Minibinder design against a Bacteroidota cupin domain-containing protein

The target is a cupin domain-containing protein from Bacteroidota.

Target sequence: MNVFHQLESTPEKEIFGGWFGRMIHGENMTISYFRAKAGSILPRHSHPHEQISTVLEGELELTIGEETRICRLGDVAVIPSNVEHQARALTDVRVMDVFAPVREDYR

Starting binder: NNGGLSPEEEQAARERLSNFFYDKYPKKWQEIAARAEAGEADEALAEVDAALSLLSSGEEDIFRKNFPEQHEIFLAAFSALRERVLALR

This is the structural model for those sequences.
């Protein structure tokens, strides 16, 4: 396992239209650095992984269950396991997500 | 019995139905996009047209009626993918 990584040389993966992520996987968790252009929508979905999302740049409309918030730099959201959520980029955004356990589907 | 499902049962049924469509359409989108990038643009076009036709069909009435915003998001996503596939041909 390679323990040192350079984010800028990590390949981007488009997981859904307009959402591009660079993923680093450990044994028990995945960190993903996403970018998206204004207007991009990641549709409502759920997964067994607990997720923590932190906005690094821009304005992200995040819906978790039935609650919607506009998140900006410094806002952090905890998305519990199997809770439905949706994301909409109101501006160009950069978001860091942490997942536990590892998102094998991102490999 | 006093009728329908409990609130918890209704919520679980709704979440299960939502996850069915989320498994179906995001996976189909990813497969089509990957095929187009692999140079199989004619095949990708046929598949995206089939997905758009299905999303507009009566077979997806339960999706459209119960989750109209999500249905609209997928229609838009596959329409945009279609334009991207056409540009690759």
């Amino acid at each position: 396992m390679n323990v040192f990584h350079q984010l800028e040389s990590t390949p981007e993966k488009e997981i859904f239209g307009g959402w591009f992520g660079r993923m680093i996987h450990g044994e028990n968790m995945t960190i993903s650095y996403f970018r998206a252009k204004a207007g991009s929508i990641l549709p409502r979905h759920s997964h067994p992984h607990e997720q923590i999302s932190t906005v690094l740049e821009g304005e992200l409309e995040l819906t978790i269950g039935e609650e919607t918030r506009i998140c900006r730099l410094g806002d952090v959201a905890v998305i519990p396991s199997n809770v439905e959520h949706q994301a909409r980029a109101l501006t160009d955004v950069r978001v860091m997500d942490v997942f536990a356990p590892v998102r094998e589907d991102y490999r | 019995n006093n009728g329908g499902l409990s609130p918890e049962e209704e919520q679980a049924a709704r979440e299960r139905l939502s996850n069915f469509f989320y498994d179906k359409y995001p996976k189909k989108w990813q497969e089509i996009a990957a095929r187009a990038e692999a140079g199989e643009a004619d095949e990708a076009l046929a598949e995206v047209d089939a997905a758009l036709s299905l999303l507009s069909s009566g077979e997806e009435d339960i999706f459209r009626k119960n989750f109209p915003e999500q249905h609209e998001i997928f229609l838009a996503a596959f329409s945009a993918l279609r334009e991207r596939v056409l540009a690759l041909r």

All structures and binding changes here are computed, not measured, and reflect how a model judges each variant's interface.

The first candidate changes binder glutamate 15 to lysine, where the glutamate makes no lasting contact with the target. It is predicted to bind more tightly and becomes the parent, the design on which further mutations are made. Lys15 forms a salt bridge with target Glu84, so the gain probably comes from replacing a like charge with an opposite one.

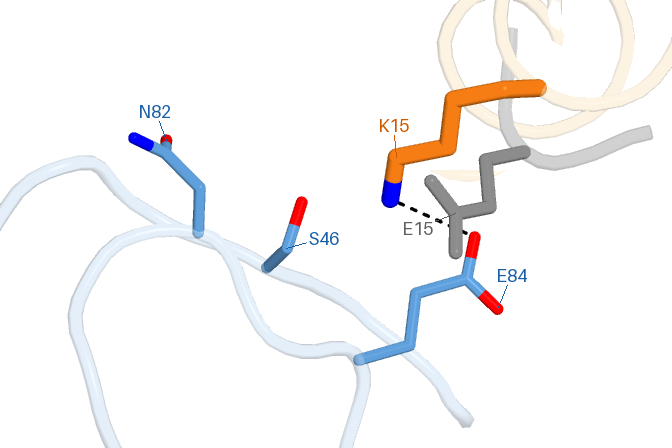
Glutamate 15 to lysine near target Ser46, Asn82 and Glu84, with the old side chain gray, the new one orange and target residues blue. Here and below, any dashes link polar atoms that lie close in one sampled model; only those that persist from model to model count as bonds in the text.

Next is alanine 77 to histidine, at a helix 4 site resting against target Phe16. Predicted binding is about the same, so the alanine stays. His77 keeps that contact, reaches target Gly17 and hydrogen-bonds to the backbone of target Ile41. Why these additions bring no benefit is unclear.

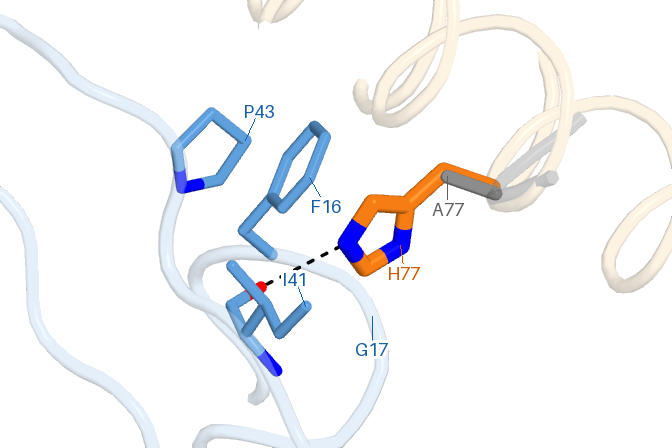
Alanine 77 to histidine, with target Phe16, Gly17, Ile41 and Pro43.

One candidate combines asparagine 19 to glutamine, tyrosine 22 to phenylalanine, glutamine 30 to arginine and arginine 84 to phenylalanine. In the parent, Asn19 grazes target Ser46 and Glu84, Tyr22 lies against target Arg44, His45 and Glu84, Gln30 hydrogen-bonds to the backbone of target Ile15, and binder Arg84 pairs with target Glu14. The candidate is far less likely to bind, by the model, which cannot place it reliably. Lost polar contacts may be responsible, but no single mutation can be blamed.

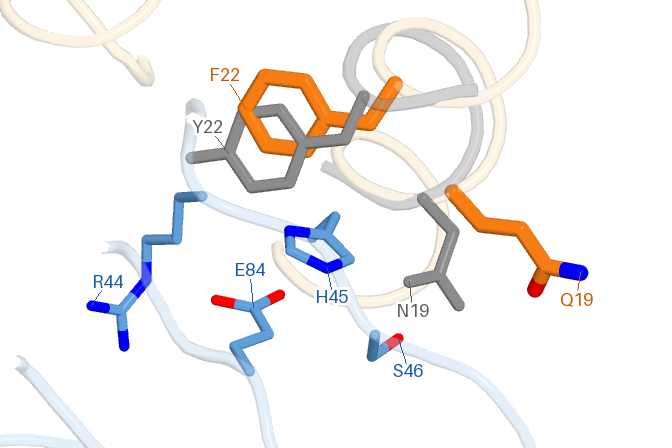
Tyrosine 22 to phenylalanine and asparagine 19 to glutamine, overlaid on the parent's pose beside target Arg44, His45, Ser46 and Glu84.

Tryptophan 29 to tyrosine comes with glutamine 70 to serine. Trp29 covers target Glu14, Phe16 and Gly17, while Gln70 leans on target Arg44 and hydrogen-bonds to its backbone and to target Gln86. The pair underperforms in silico and is dropped. Tyr29 keeps the tryptophan's contacts and adds a hydrogen bond to target Glu14, but Ser70 only brushes target Pro43 and Arg44. The serine's short reach is the likelier cost.

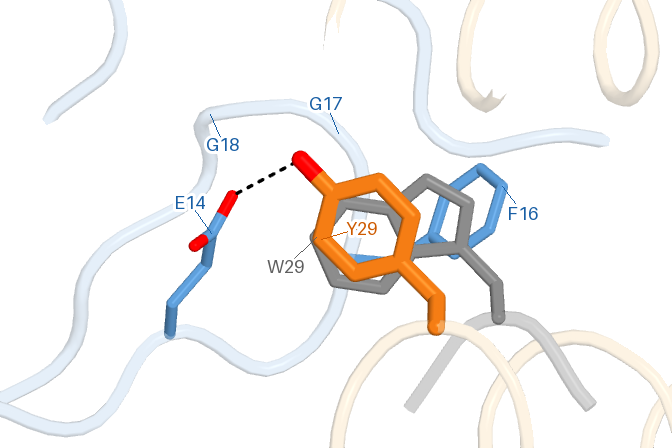
Tryptophan 29 to tyrosine, with target Glu14, Phe16, Gly17 and Gly18.

Another candidate carries tyrosine 25 to phenylalanine, tryptophan 29 to phenylalanine, glutamine 70 to leucine and isoleucine 73 to glutamate. Tyr25 has no regular target partner, Trp29 and Gln70 make the contacts just described, and Ile73 sits against target Ile41 and Pro43. Predicted binding is much weaker, with no trustworthy pose. Leucine cannot make the glutamine's hydrogen bonds, and glutamate brings charge to a nonpolar patch; either could contribute.

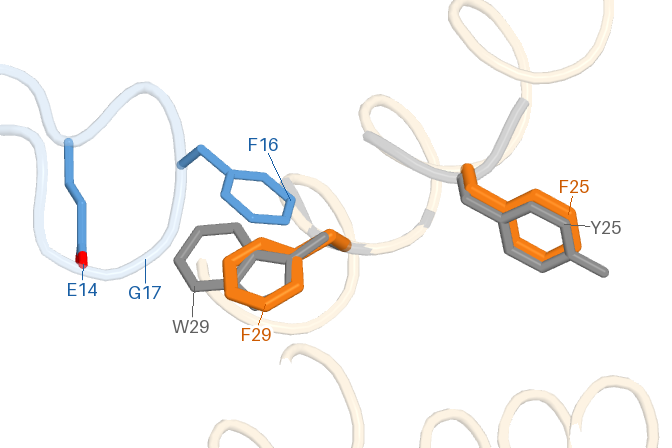
Tryptophan 29 and tyrosine 25 to phenylalanine, overlaid on the parent's pose near target Glu14, Phe16 and Gly17.

Glutamine 70 to valine, made alone, replaces the side chain that bonds to target Arg44 and Gln86. The model finds binding far less likely and settles on no pose. This isolates position 70 as sensitive, probably because a long, neutral amide can reach polar partners that a short hydrocarbon cannot.

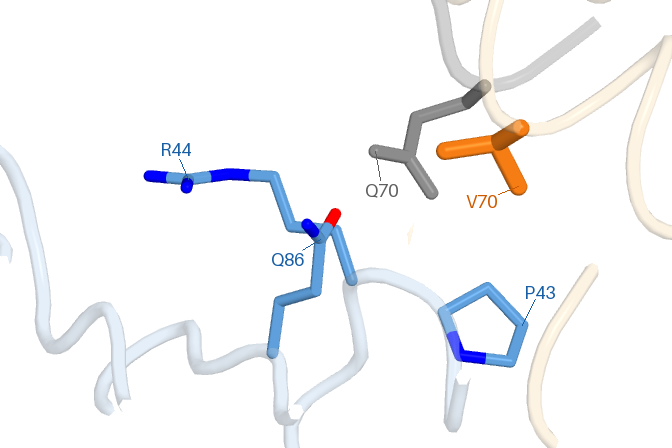
Glutamine 70 to valine, with target Pro43, Arg44 and Gln86.

Tyrosine 22 to glutamate is paired with phenylalanine 74 to tryptophan. Tyr22 lies along target Arg44, His45 and Glu84, and Phe74 meets target Phe16 and Pro43. The candidate underperforms badly in silico, and its placement is uncertain. An acid near target Glu84 may be repelled, or the larger ring may crowd the nonpolar patch.

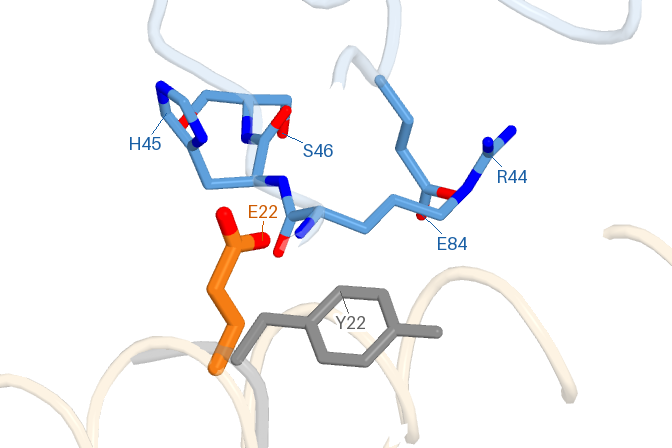
Tyrosine 22 to glutamate, overlaid on the parent's pose with target Arg44, His45, Ser46 and Glu84.

Valine 48 to leucine, at a helix 2 site with no persistent target contact, accompanies glutamine 70 to leucine, at the partner of target Arg44 and Gln86. This design is predicted to bind far more weakly and gives no dependable complex. As with valine, losing the amide at 70 could suffice, though Leu48 is not tested separately.

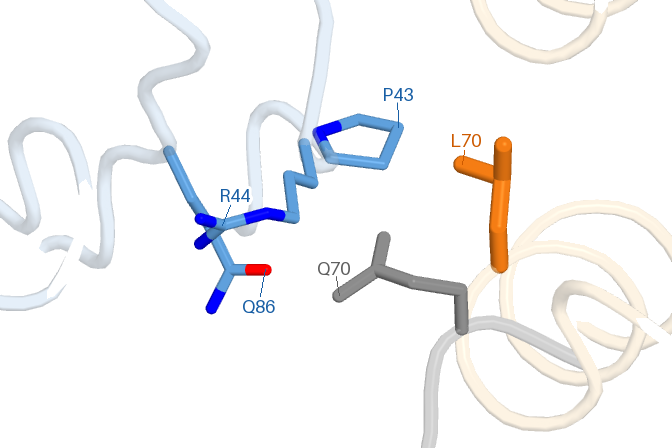
Glutamine 70 to leucine, with target Pro43, Arg44 and Gln86.

Glutamine 70 to lysine and arginine 84 to histidine alter the binder's links to target Arg44 and Gln86 and its salt bridge to target Glu14. Binding becomes much less likely, by the model, and the pose is unresolved. Lysine would put positive charge beside target Arg44, while the shorter, mostly neutral histidine is probably a poor partner for target Glu14.

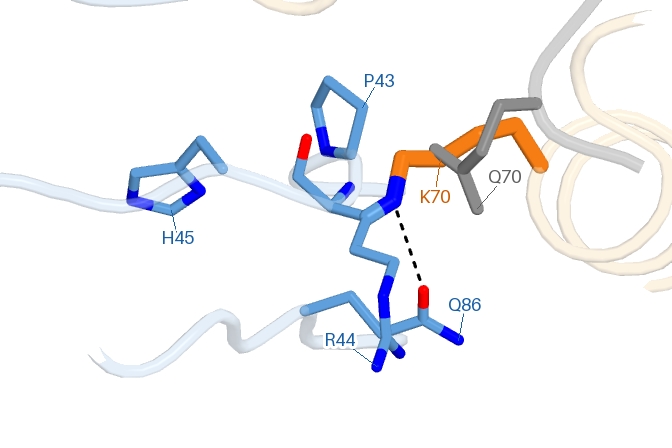
Glutamine 70 to lysine, with target Pro43, Arg44, His45 and Gln86.

Isoleucine 73 to threonine changes only the residue that contacts target Ile41 and Pro43. Predicted binding falls sharply, and the model cannot dock the binder with confidence. Threonine keeps the branched shape but is smaller and carries a hydroxyl, which suggests that this patch needs hydrocarbon cover.

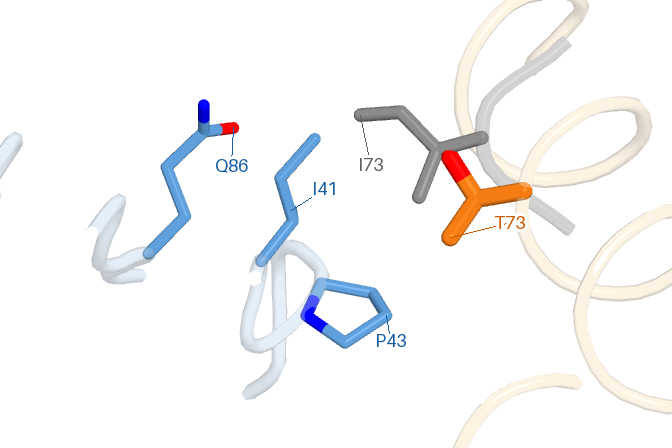
Isoleucine 73 to threonine, with target Ile41, Pro43 and Gln86.

The next candidate joins serine 18 to tyrosine, tryptophan 29 to phenylalanine, phenylalanine 63 to methionine and glutamine 70 to leucine. Ser18 hydrogen-bonds to target Glu84, Trp29 covers target Glu14, Phe16 and Gly17, Phe63 has no stable target contact, and Gln70 bonds to target Arg44 and Gln86. It falls far below the parent in silico, without a credible pose. The loss of Gln70 is again a plausible cause, leaving the other mutations hard to judge.

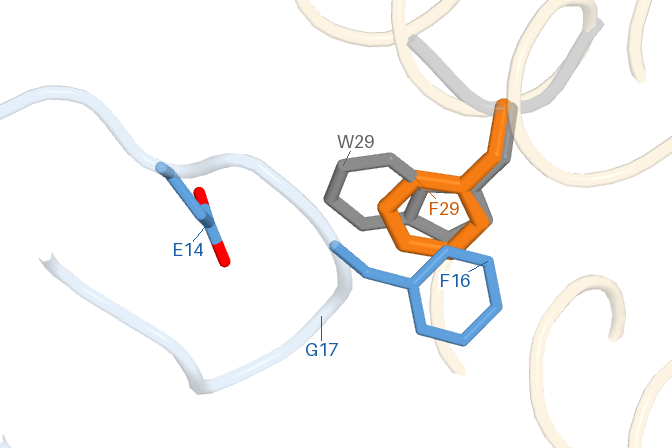
Tryptophan 29 to phenylalanine, overlaid on the parent's pose with target Glu14, Phe16 and Gly17.

Asparagine 19 to threonine, isoleucine 73 to valine, alanine 77 to serine and arginine 84 to asparagine are made together. Asn19 skims target Ser46 and Glu84, Ile73 and Ala77 meet the patch of target Phe16, Ile41 and Pro43, and binder Arg84 pairs with target Glu14. Much weaker binding is predicted, with no reliable arrangement. Thinner nonpolar cover and a missing salt bridge may add up.

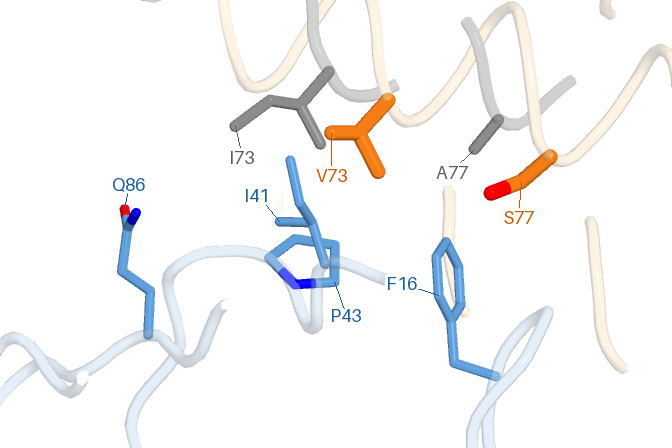
Isoleucine 73 to valine and alanine 77 to serine, with target Phe16, Ile41, Pro43 and Gln86.

Lysine 15 to glutamate is combined with tyrosine 22 to tryptophan, glutamine 30 to tryptophan and phenylalanine 74 to glutamate. Lys15 pairs with target Glu84, Tyr22 lies by target Arg44, His45 and Glu84, Gln30 bonds to the target Ile15 backbone, and Phe74 touches target Phe16 and Pro43. By the model, this candidate is far less likely to bind and has no clear pose. It undoes the earlier charge gain and puts an acid against nonpolar residues, both plausible costs.

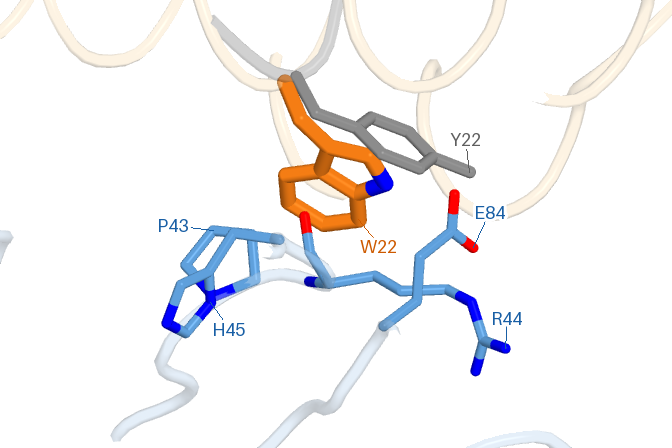
Tyrosine 22 to tryptophan, overlaid on the parent's pose with target Pro43, Arg44, His45 and Glu84.

On helix 1, one candidate takes asparagine 19 to aspartate, tyrosine 22 to phenylalanine, proline 26 to glutamate and glutamine 30 to arginine. Asn19 and Tyr22 face the target around His45, Ser46 and Glu84, Pro26 rests on target Phe16, and Gln30 bonds to the target Ile15 backbone. It underperforms heavily in silico and cannot be positioned with certainty. New acids beside target Glu84 and Phe16 may both be unwelcome.

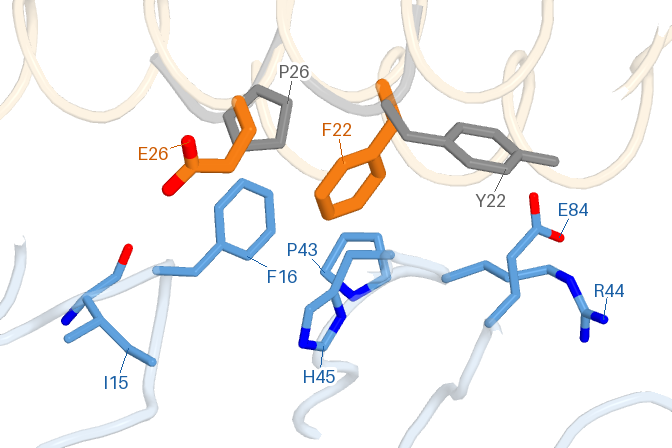
Tyrosine 22 to phenylalanine and proline 26 to glutamate, overlaid on the parent's pose with target Ile15, Phe16, Pro43, Arg44, His45 and Glu84.

The same helix receives lysine 15 to leucine, serine 18 to arginine, asparagine 19 to phenylalanine and glutamine 30 to glutamate. Lys15 and Ser18 engage target Glu84, Asn19 lightly touches it and target Ser46, and Gln30 bonds to the target Ile15 backbone. The prediction is for far weaker binding, with the pose in doubt. Several polar contacts are disturbed at once, so the cause cannot be narrowed down.

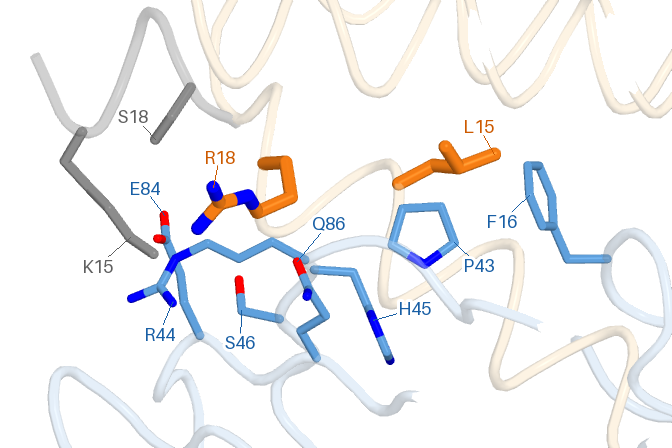
Lysine 15 to leucine and serine 18 to arginine, overlaid on the parent's pose with target Phe16, Pro43, Arg44, His45, Ser46, Glu84 and Gln86.

Asparagine 19 to leucine and tyrosine 22 to phenylalanine change the residue grazing target Ser46 and Glu84 and the ring against target Arg44, His45 and Glu84. The candidate is less likely to bind, by the model, and is set aside. Leu19 only skims target Ser46, and Phe22 retains just target Arg44. This polar surface appears to prefer the amide, the hydroxyl or both.

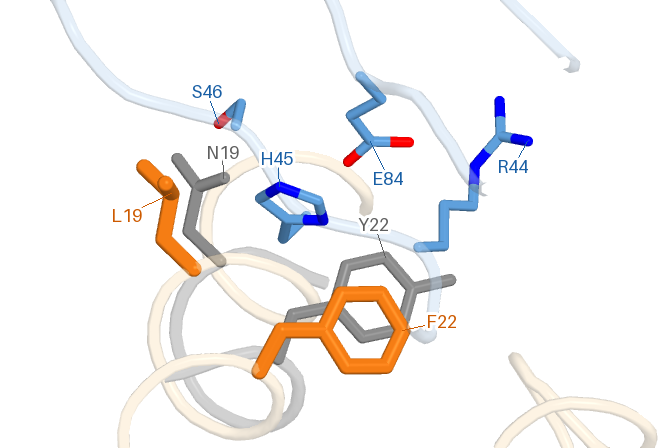
Tyrosine 22 to phenylalanine and asparagine 19 to leucine, with target Arg44, His45, Ser46 and Glu84.

Proline 26 to isoleucine is tried with tryptophan 29 to tyrosine. Both old residues touch target Phe16, and Trp29 also covers target Glu14 and Gly17. The pair is predicted to bind much more tightly and becomes the parent. Ile26 stays against target Phe16, while Tyr29 keeps the ring contacts and hydrogen-bonds to target Glu14 and the Gly17 backbone. Elsewhere, Asn19 gains hydrogen bonds to target Ser46, Tyr22 trades target Arg44 for Pro43, and Lys15 and Ser18 lose their bonds to target Glu84. Removing the proline may let helix 1 reseat, though neither mutation is isolated. The result also supports Ser70 as the earlier problem when Tyr29 was tried.

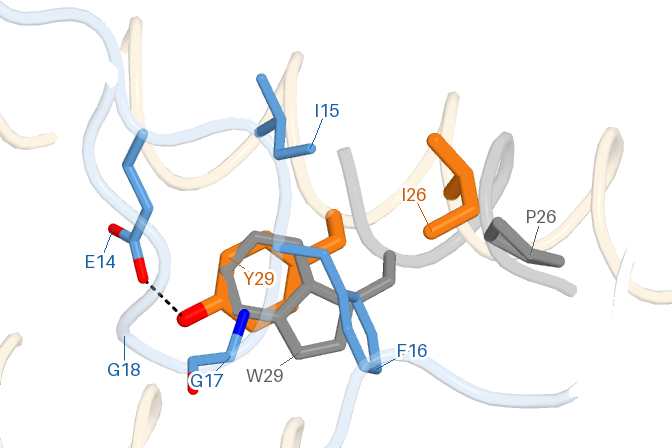
Tryptophan 29 to tyrosine and proline 26 to isoleucine, with target Glu14, Ile15, Phe16, Gly17 and Gly18.

Glutamine 11 to lysine, aspartate 23 to tyrosine, alanine 33 to valine and alanine 46 to arginine follow on this parent. Only Ala33 has even a faint regular contact, with target Glu14. The candidate outperforms its parent in silico, and all four mutations carry forward. Tyr23 hydrogen-bonds to the target Ser46 backbone and Val33 rests against target Glu14, while binder Lys11 and Arg46 find no steady partner. Greater reach at 23 and 33 may explain the gain, though added positive charge could contribute.

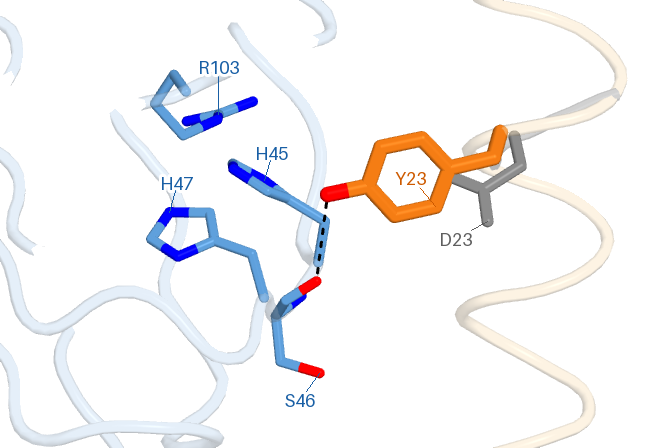
Aspartate 23 to tyrosine, with target His45, Ser46, His47 and Arg103.

Isoleucine 73 to valine comes with phenylalanine 74 to leucine. In this parent both residues touch target Phe16 and Pro43, and Ile73 also meets target Ile41. Predicted binding weakens, so neither is kept. Val73 holds the same partners, but Leu74 loses target Pro43, and a new contact between binder Tyr22 and target Leu42 does not compensate. The smaller side chains probably fill the patch less well.

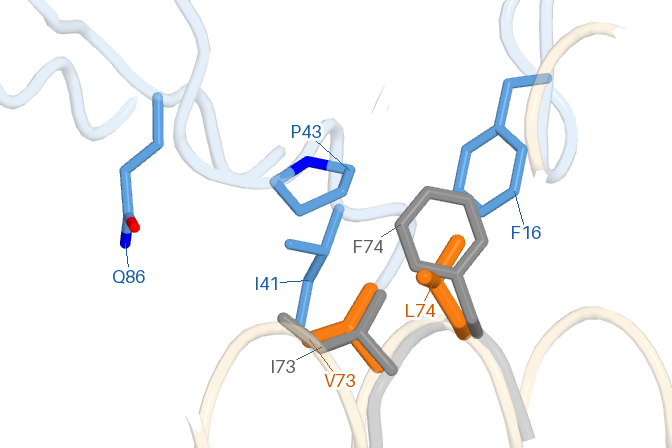
Isoleucine 73 to valine and phenylalanine 74 to leucine, with target Phe16, Ile41, Pro43 and Gln86.

The best design carries Lys11, Lys15, Tyr23, Ile26, Tyr29, Val33 and Arg46. It is predicted to bind far more tightly than the starting binder, with a confidently modelled interface.

Final binder: NNGGLSPEEEKAARKRLSNFFYYKYIKKYQEIVARAEAGEADEALREVDAALSLLSSGEEDIFRKNFPEQHEIFLAAFSALRERVLALR

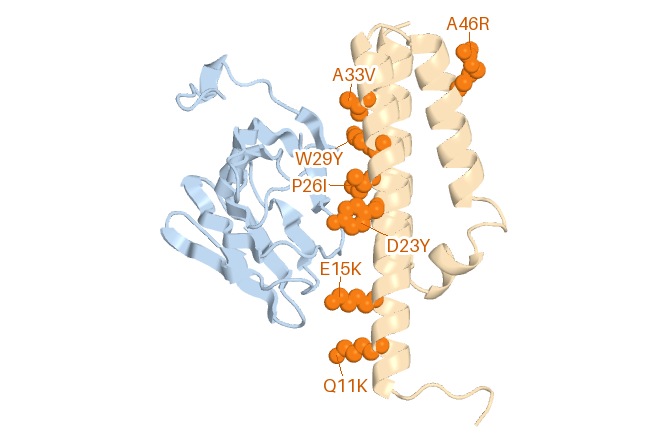
The final complex, with the target pale blue, the binder pale orange and side chains that differ from the start as orange spheres.

The predictions favor nonpolar cover over target Phe16, Ile41 and Pro43, supplied by binder Ile26, Ile73, Phe74 and Ala77. Histidine is tolerated at 77 without benefit. Around that patch they favor side chains that hydrogen-bond to the target's backbone: Gln70 to Arg44, Gln30 to Ile15, Tyr29 to Gly17, and Asn19 and Tyr23 to Ser46. Binder Tyr22 supplies a ring against target Pro43 and His45, and target Glu14 is met by binder Tyr29, Val33 and Arg84. Lysine is preferred to glutamate at binder position 15, where it ends up against target Glu84 and bonded to the target Asn82 backbone.

The clearest things to avoid, by the model, are replacing Gln70 and putting a small polar residue at 73, each supported by a single mutation. Combined mutations give weaker evidence against shrinking Phe74, stripping the polar groups from 19 and 22, removing binder Arg84, and placing acids near target Glu84 or the nonpolar patch.